Nanobody design against a Sphingomonadaceae ferredoxin

The target is a ferredoxin from Sphingomonadaceae, possibly a single domain of the protein.

Target sequence: MAAHRQCVETATYAIGQDRSAESAKRIAILLDCAELCQVTANSMLRKSSQHALLCEACARLCENCAEACLSKDSDAVMRNCATICRDCARACRDMASMRM

The binder is a nanobody (VHH) of 124 residues.

Starting sequence: QVQLQESGGGLVQAGGSLRLSCTVSGRISSTAVMGWFRQAAGKGREFVAAMIWINDWTYHTDSVKGRFTISKDSAKNTMYLQMNSLKPEDTAVYYCAHLAEFDLMFLRGNYDNWGQGTQVTVSS

The two are predicted to dock like this:
Amino acid sequence: MAAHRQCVETATYAIGQDRSAESAKRIAILLDCAELCQVTANSMLRKSSQHALLCEACARLCENCAEACLSKDSDAVMRNCATICRDCARACRDMASMRM
Amino acid sequence: QVQLQESGGGLVQAGGSLRLSCTVSGRISSTAVMGWFRQAAGKGREFVAAMIWINDWTYHTDSVKGRFTISKDSAKNTMYLQMNSLKPEDTAVYYCAHLAEFDLMFLRGNYDNWGQGTQVTVSS
Repeated sequence: MAAHRQCVETATYAIGQDRSAESAKRIAILLDCAELCQVTANSMLRKSSQHALLCEACARLCENCAEACLSKDSDAVMRNCATICRDCARACRDMASMRM
Repeated sequence: QVQLQESGGGLVQAGGSLRLSCTVSGRISSTAVMGWFRQAAGKGREFVAAMIWINDWTYHTDSVKGRFTISKDSAKNTMYLQMNSLKPEDTAVYYCAHLAEFDLMFLRGNYDNWGQGTQVTVSS
């Protein structure tokens, strides 16, 4: 119940709300974030030597996702997703800097 | 089904140390995360530290980094939080928590199972 699920659910919600080109860009970022969050979590479970690379990329993408969710028209669903994405980004940055 | 019981809280002077324990009844899966959260009077519950059970990855929130250390004893099914250099702002009820499947939202409080909490009070 996972950062991945949150991003997918938010993307599905956004599809139901608005079909503009701007919304389509937001949805694409959400789906990218969902995929990378899952890949990154799996990498941490394996103690992958590549964890820092994945965590850094995931942190940047989660930040971009949070920004995409925060428009002047954003509602509570989108703001909640942005908060979650920012929390995930902070964790990823800290995990990226941890020595193995 | 997992059940958690904290112990080790108490009153301590600033600069002192305490070690909290969290005994887990039930199976802790290879994908699990164990965490510590705290709640000061009148405030929301906040993340303190977490550990991926199988591989000993740990993460500590910035305000406790270098002072608190999360650890485990797998044979006793017990997680610990060693708290050193305690400050009055560390005063809170401390909760252990179990999340069956690790994910990047482990900083948030939607864990599957929670202990009842143990009070830590740090006097100046």

The site is largely helical, taking in target residues between Cys37 and His51 and between Ile84 and Met98, along with both ends of the chain. The nanobody starts out meeting it through CDR2 and CDR3. Numbering is sequential along each chain and follows no antibody scheme. Every structure and binding outcome here is computed, and none has been measured. Each mutant is made from the current lead, initially the starting design, and compared with it.

Mutant 1. Under the W57R and L107P mutations, interaction with the target is predicted to be strongly disfavoured. In CDR2, Trp57 hydrogen-bonds to the backbone of target Met44 and lies against Met44, His51, Met98 and Met100, while Leu107 in CDR3 touches target Ala91. The mutant has no reliable pose. A charge among methionines or a proline constraining the loop could each be responsible.

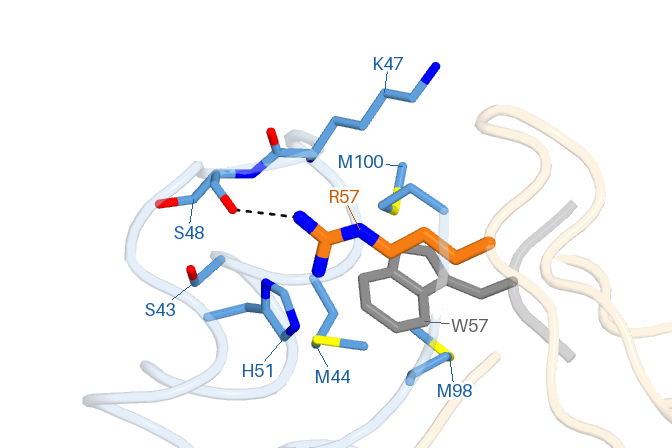
W57R near target Met44, His51, Met98 and Met100, with the old side chain gray, the new one orange and target residues blue. The close-ups each come from a single predicted structure, whose polar contacts are dashed; the text counts only contacts that most of the models share.

Mutant 2. What happens to predicted binding with D103I is that it drops sharply. Asp103 in CDR3 touches only target Ala2, and with isoleucine the complex cannot be placed with confidence. That lone contact does not explain so large a loss.

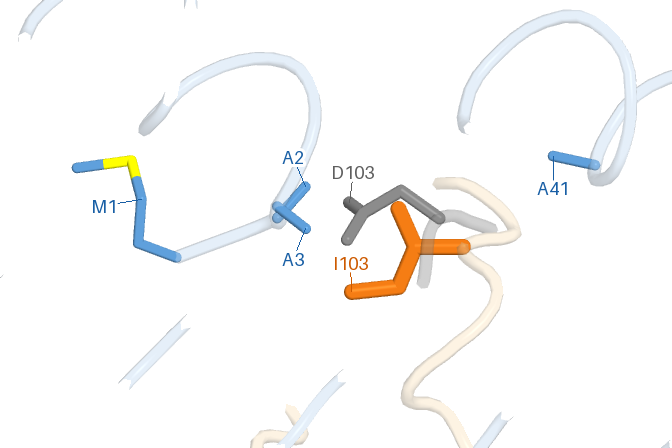
D103I with target Met1, Ala2, Ala3 and Ala41.

Mutant 3. Once F102W and L104I are made in CDR3, the modelled interaction is severely undermined. Phe102 covers target Ala41, Met44, Leu45 and Met95, and Leu104 sits among target Cys37, Thr40, Ala41, Cys88 and Cys92. No dependable pose remains. The larger ring or the branch close to the backbone may fit poorly, but the effects cannot be separated.

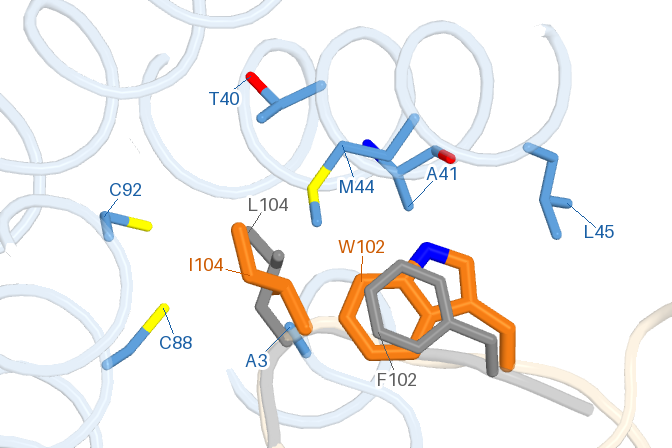
F102W and L104I with target Thr40, Ala41, Met44, Leu45, Cys88 and Cys92.

Mutant 4. With Y59W in place, predicted binding stays about level. Tyr59 in CDR2 touches and hydrogen-bonds to target Asp94, whereas tryptophan rests on target Met44 and Met98 in a shifted pose. Binder Leu104 gains target Met95 as binder Phe102 loses it. Polar contact seems to be traded evenly for nonpolar contact, and the starting design remains the current lead.

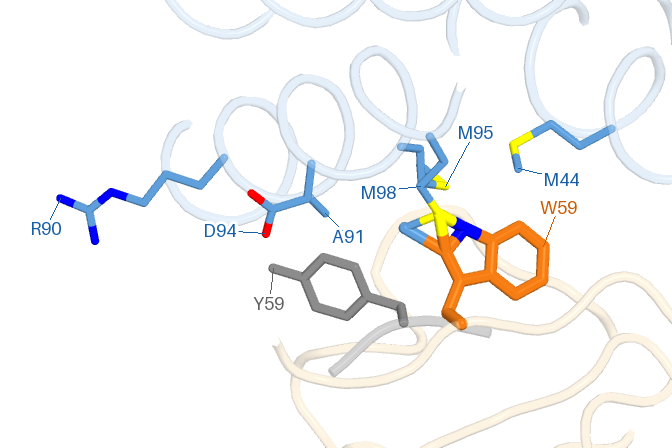
Y59W with target Met44, Asp94, Met95 and Met98.

Mutant 5. Under the D103W mutation, the interaction is expected to be heavily disfavoured. Aspartate's contact with target Ala2 gives way to no credible pose, as with isoleucine. Since both hydrophobic replacements fare badly, a small polar or acidic residue may suit this spot beside the target's amino terminus, or help shape CDR3.

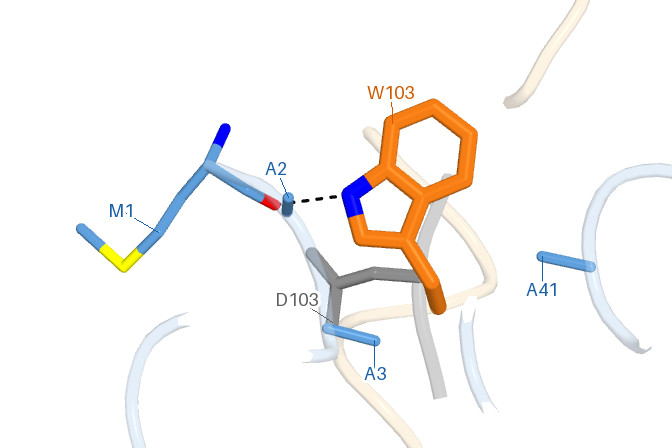
D103W with target Met1, Ala2, Ala3 and Ala41.

Mutant 6. With Y59W and R108L together, predicted binding goes up. Trp59 again leaves target Asp94 for Met44 and Met98 as the pose shifts. In CDR3, Arg108 gives up target Ile84 and a salt bridge to Asp87, and leucine settles against Asp87 and Ala91. Y59W alone changes little, so the gain points to Leu108, at least alongside Trp59. Compact packing may be worth more here than the ion pair. Both mutations enter the current lead.

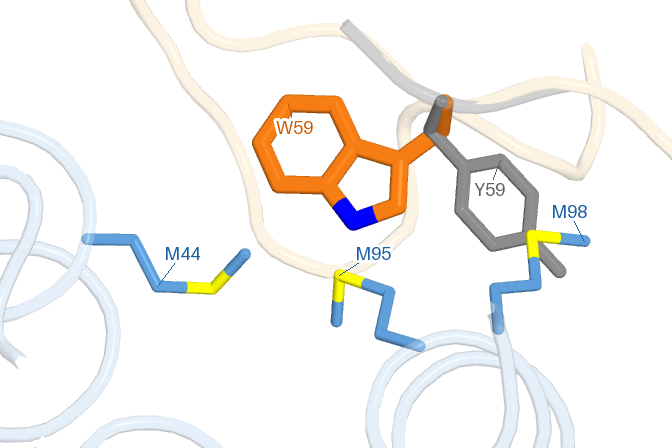
Y59W with target Met44, Met95 and Met98, the old binder laid onto the new pose.

Mutant 7. Once L107A is made, the predicted interaction is greatly weakened. In the current lead, binder Leu107 spans target Asp94, Met95 and Met98, but alanine only grazes Met95. A methyl group is probably too short to cover this methionine-rich stretch of helix.

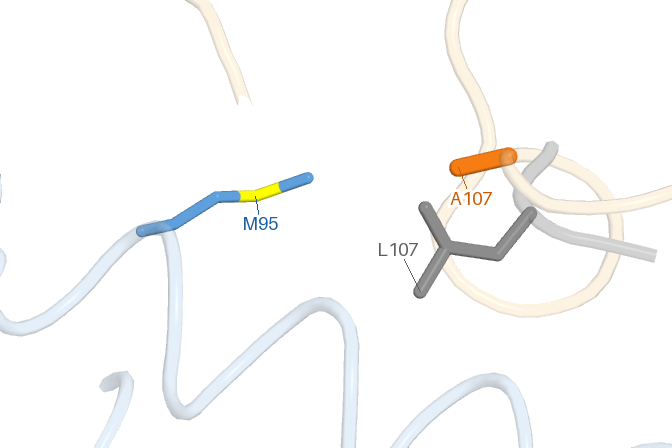
L107A with target Met95, the old binder laid onto the new pose.

Mutant 8. With M105A and L108R in place, modelled binding falls. Met105 in CDR3 reaches target Ala2, Ile84, Asp87 and Cys88, while alanine just brushes Ile84 and Cys88. Arg108 restores the salt bridge to target Asp87 but lacks leucine's contact with Ala91, and binder Leu107 loses target Met95 and Met98. Reduced nonpolar packing is a plausible cause, though neither mutation can be blamed alone.

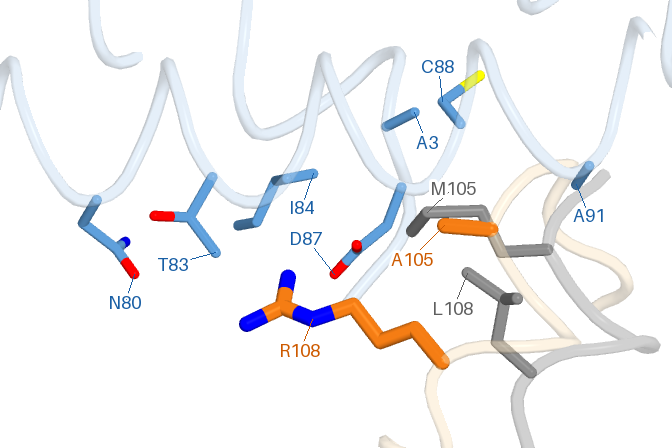
M105A and L108R with target Ile84, Asp87, Cys88 and Ala91.

Mutant 9. Under the F102V mutation, the interaction is predicted to be favoured. Valine keeps the ring's contacts with target Ala41, Met44 and Leu45. Elsewhere, binder Thr58 gains a backbone hydrogen bond with target Met100, and binder Trp59 bonds to the backbone of target Met95, although some other contacts are lost. The smaller side chain may let CDR2 settle against the target's carboxyl end. Val102 joins the current lead.

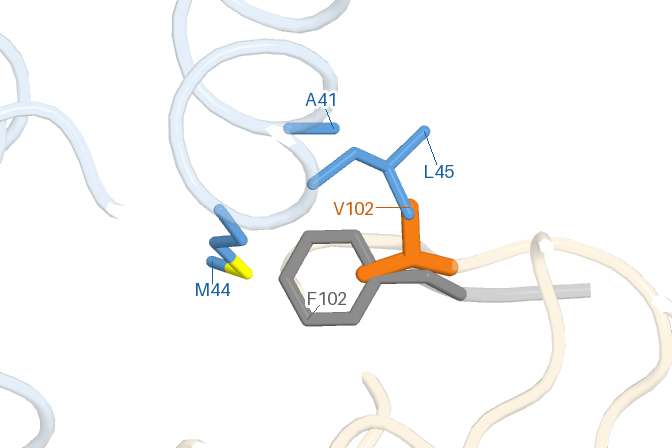
F102V with target Ala41, Met44 and Leu45.

Mutant 10. What happens to computed binding with L104Y is that it goes down. Binder Leu104 touches target Cys37, Thr40, Ala41 and Cys88. Tyrosine leaves Cys37 and Ala41 and extends to target Met44, Cys55, Cys58, Cys92 and Met95. Despite that wider reach, the ring may be too bulky for this cysteine-lined recess.

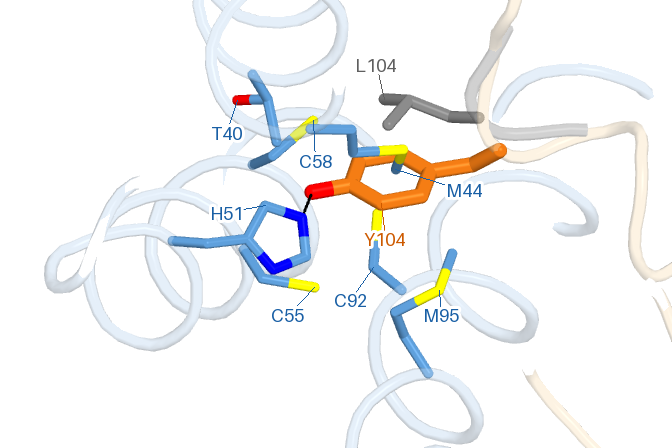
L104Y with target Thr40, Met44, Cys55, Cys58, Cys92 and Met95.

Mutant 11. Once L107Y is made, the modelled interaction is undermined. Binder Leu107 now lies across target Ala91, Asp94, Met95 and Met98. Tyrosine adds a hydrogen bond to the Ala91 backbone but loses Asp94 and Met95, and binder Leu108 lets go of Ala91. Taken with the alanine result, this suggests that a medium aliphatic side chain fits the helix better.

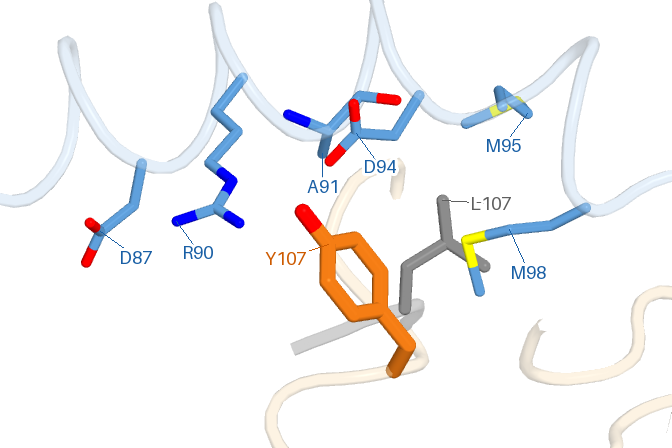
L107Y with target Ala91, Asp94, Met95 and Met98.

Mutant 12. With L104T in place, predicted binding rises. Threonine keeps target Cys37 and Thr40 and exchanges Ala41 and Cys88 for Cys92, while neighbouring binder Met105 gains target Ala2, Ala3 and Ile84. No hydrogen bond from the new hydroxyl is seen. Given the tyrosine result, smaller size is the likelier benefit, perhaps letting the loop seat better. Thr104 is carried into the current lead.

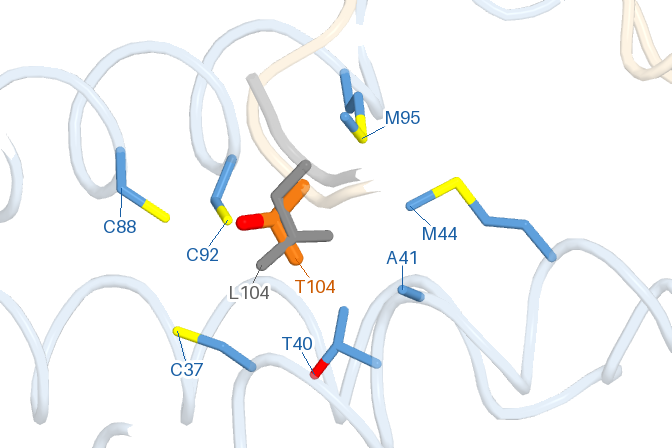
L104T with target Cys37, Thr40, Ala41, Cys88 and Cys92.

Mutant 13. Under the N55W mutation, the interaction is expected to be strongly disfavoured. Asn55 in CDR2 hydrogen-bonds to the backbone of target Met44 and Leu45, near a helix end, and touches Lys47. Tryptophan keeps the Leu45 bond and Lys47 contact but loses the Met44 bond, and binder Trp59 also parts from Met44. The small amide appears to provide an anchor that the indole cannot match.

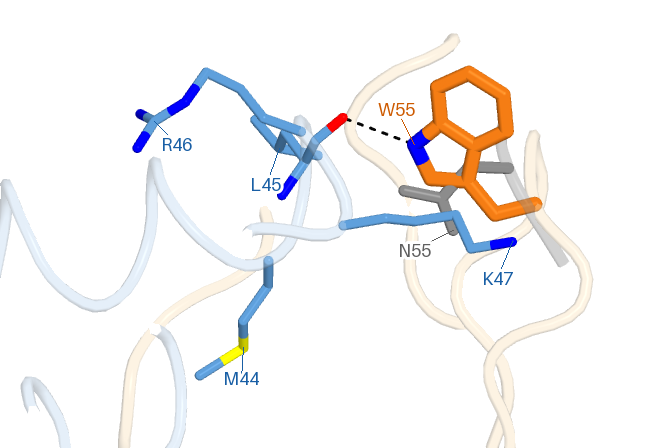
N55W with target Met44, Leu45, Arg46 and Lys47.

Mutant 14. With the reversion W59Y, predicted binding stays put. Both binder rings contact target Met44, Met95, Met98 and Arg99. Tyrosine hydrogen-bonds to target His51 where tryptophan bonds to the Met95 backbone. As in mutant 4, either aromatic seems adequate, and the current lead keeps Trp59.

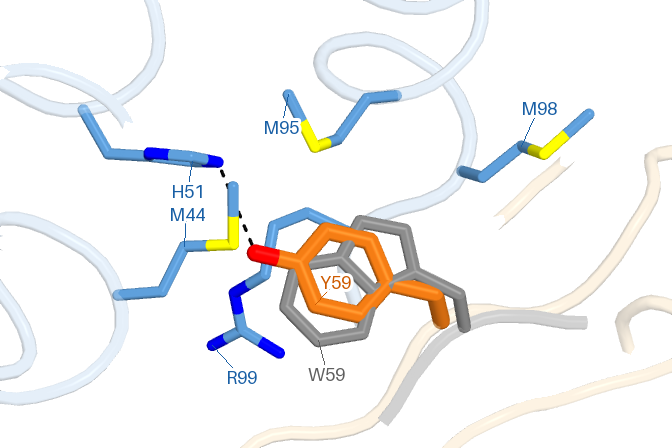
W59Y with target Met44, His51, Met95, Met98 and Arg99.

Mutant 15. Once F106V is made, the computed interaction is weakened. Phe106 in CDR3 bridges target Met44 and Met95, whereas valine reaches only Met44. Methionines pack well against aromatic rings, and the shorter side chain apparently cannot span the two helices.

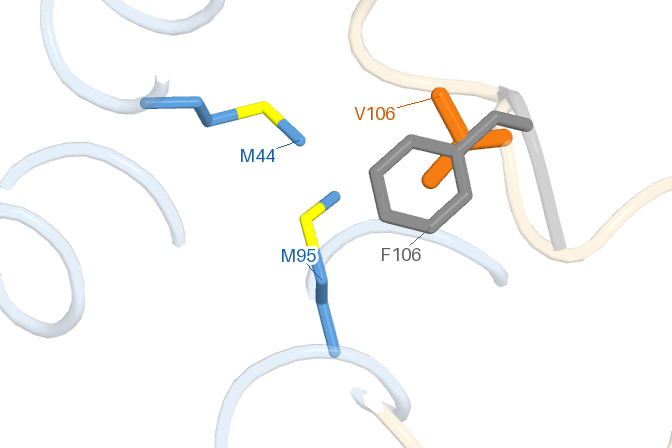
F106V with target Met44 and Met95.

Mutant 16. With F106T in place, predicted binding falls steeply. Threonine loses target Met95 and scarcely meets Met44. Binder Thr58 also loses its bond with target Met100, and framework Lys65 loses target Ser97 and Met98. Threonine is about the size of valine, so its polarity probably adds to the cost of removing the ring.

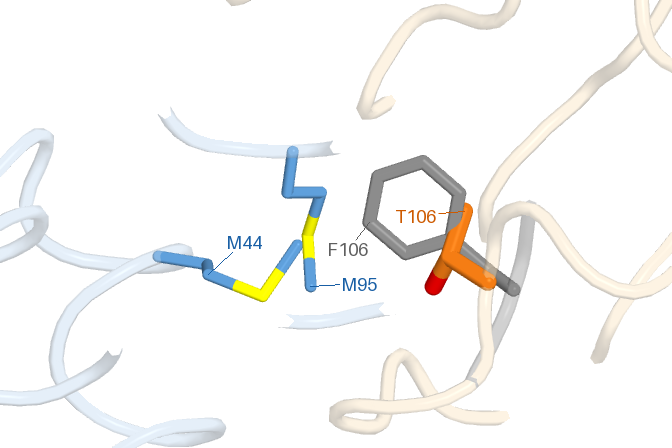
F106T with target Met44 and Met95.

Mutant 17. Under the N55L mutation, the modelled interaction is heavily disfavoured. Leucine resembles asparagine in size, but its side chain cannot hydrogen-bond. It merely touches target Leu45, giving up the bonds to the Met44 and Leu45 backbone and the Lys47 contact. Together with N55W, this suggests that the amide's bonding is what matters.

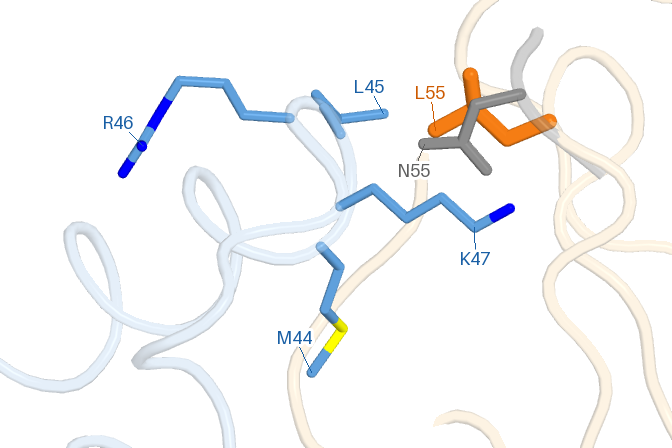
N55L with target Met44, Leu45, Arg46 and Lys47.

Mutant 18. What happens to predicted binding with T104K and L108E is that it plunges. Binder Thr104 sits against target Cys37, Thr40 and Cys92, and binder Leu108 against target Asp87 and Ala91. The mutant yields no trustworthy pose. Lysine could bury a charge in the recess and glutamate could repel Asp87, but neither is tested alone.

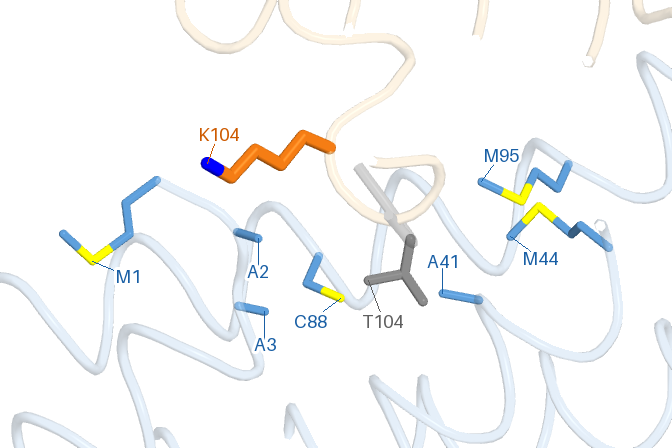
T104K with target Ala41, Met44, Cys88 and Met95, the mutant laid onto the earlier design's pose.

Mutant 19. Once I52F is made, the predicted interaction is badly undermined. Both side chains at this CDR2 position touch target Met44. With phenylalanine, however, binder Trp59 loses target Met44 and its bond to the Met95 backbone, and binder Thr58 loses its bond with target Met100. The ring probably crowds its neighbours out of position.

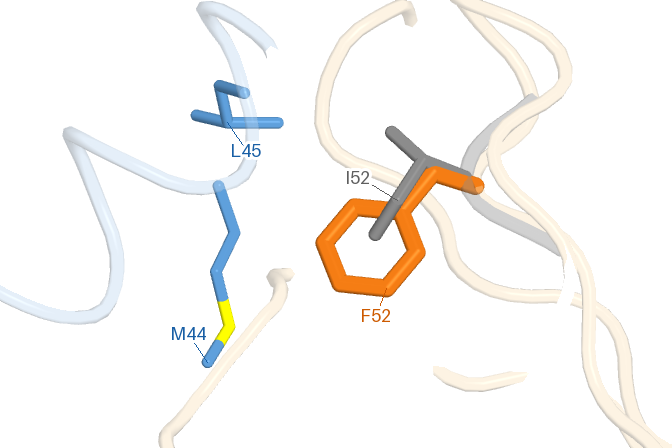
I52F with target Met44 and Leu45.

The best design overall is mutant 12, which carries Y59W, F102V, L104T and R108L. It is predicted to bind far better than the starting design, with a confidently modelled interface.

Final sequence: QVQLQESGGGLVQAGGSLRLSCTVSGRISSTAVMGWFRQAAGKGREFVAAMIWINDWTWHTDSVKGRFTISKDSAKNTMYLQMNSLKPEDTAVYYCAHLAEVDTMFLLGNYDNWGQGTQVTVSS

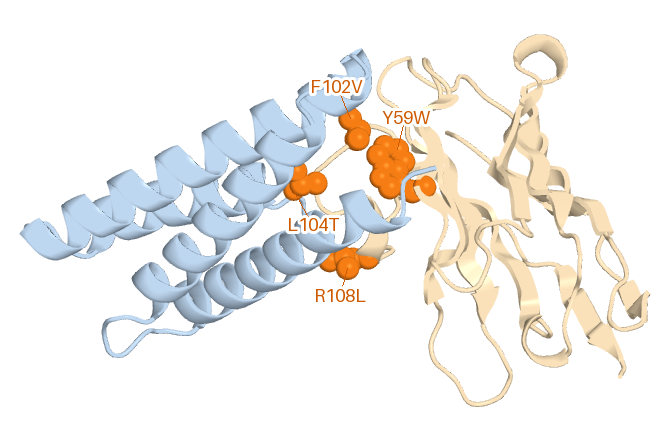
The final complex, with the target pale blue, the binder pale orange and side chains that differ from the start as orange spheres.

The predictions favour a binder that covers target Met44, Met95 and Met98 with closely fitted, mostly nonpolar side chains. In CDR3, that means the ring of Phe106 between target Met44 and Met95, and a medium aliphatic Leu107 along the helix. Compact residues are preferred at binder positions 102 and 104, with valine against target Met44 and Leu45 and threonine in the cysteine-lined recess. Beside Trp59, leucine at binder position 108 does better than a salt-bridging arginine. Binder Asp103 is worth keeping, as is Met105, although the latter is never changed alone.

In CDR2, the predictions favour Asn55 for its bonds to the target backbone, isoleucine at position 52, and either tryptophan or tyrosine at 59. Binder Trp57 contacts the target broadly but is not tested by itself. Binder Thr58 and framework Phe47, His60 and Lys65 complete the modelled hold on the target's carboxyl end.

The changes to avoid, by these predictions, are aromatic rings at binder positions 52, 104 and 107, short side chains at 106 and 107, and hydrophobic replacements for Asn55 or Asp103. Charges at 57 or 104, glutamate at 108 and proline at 107 are also suspect, though each appears only in a double mutant.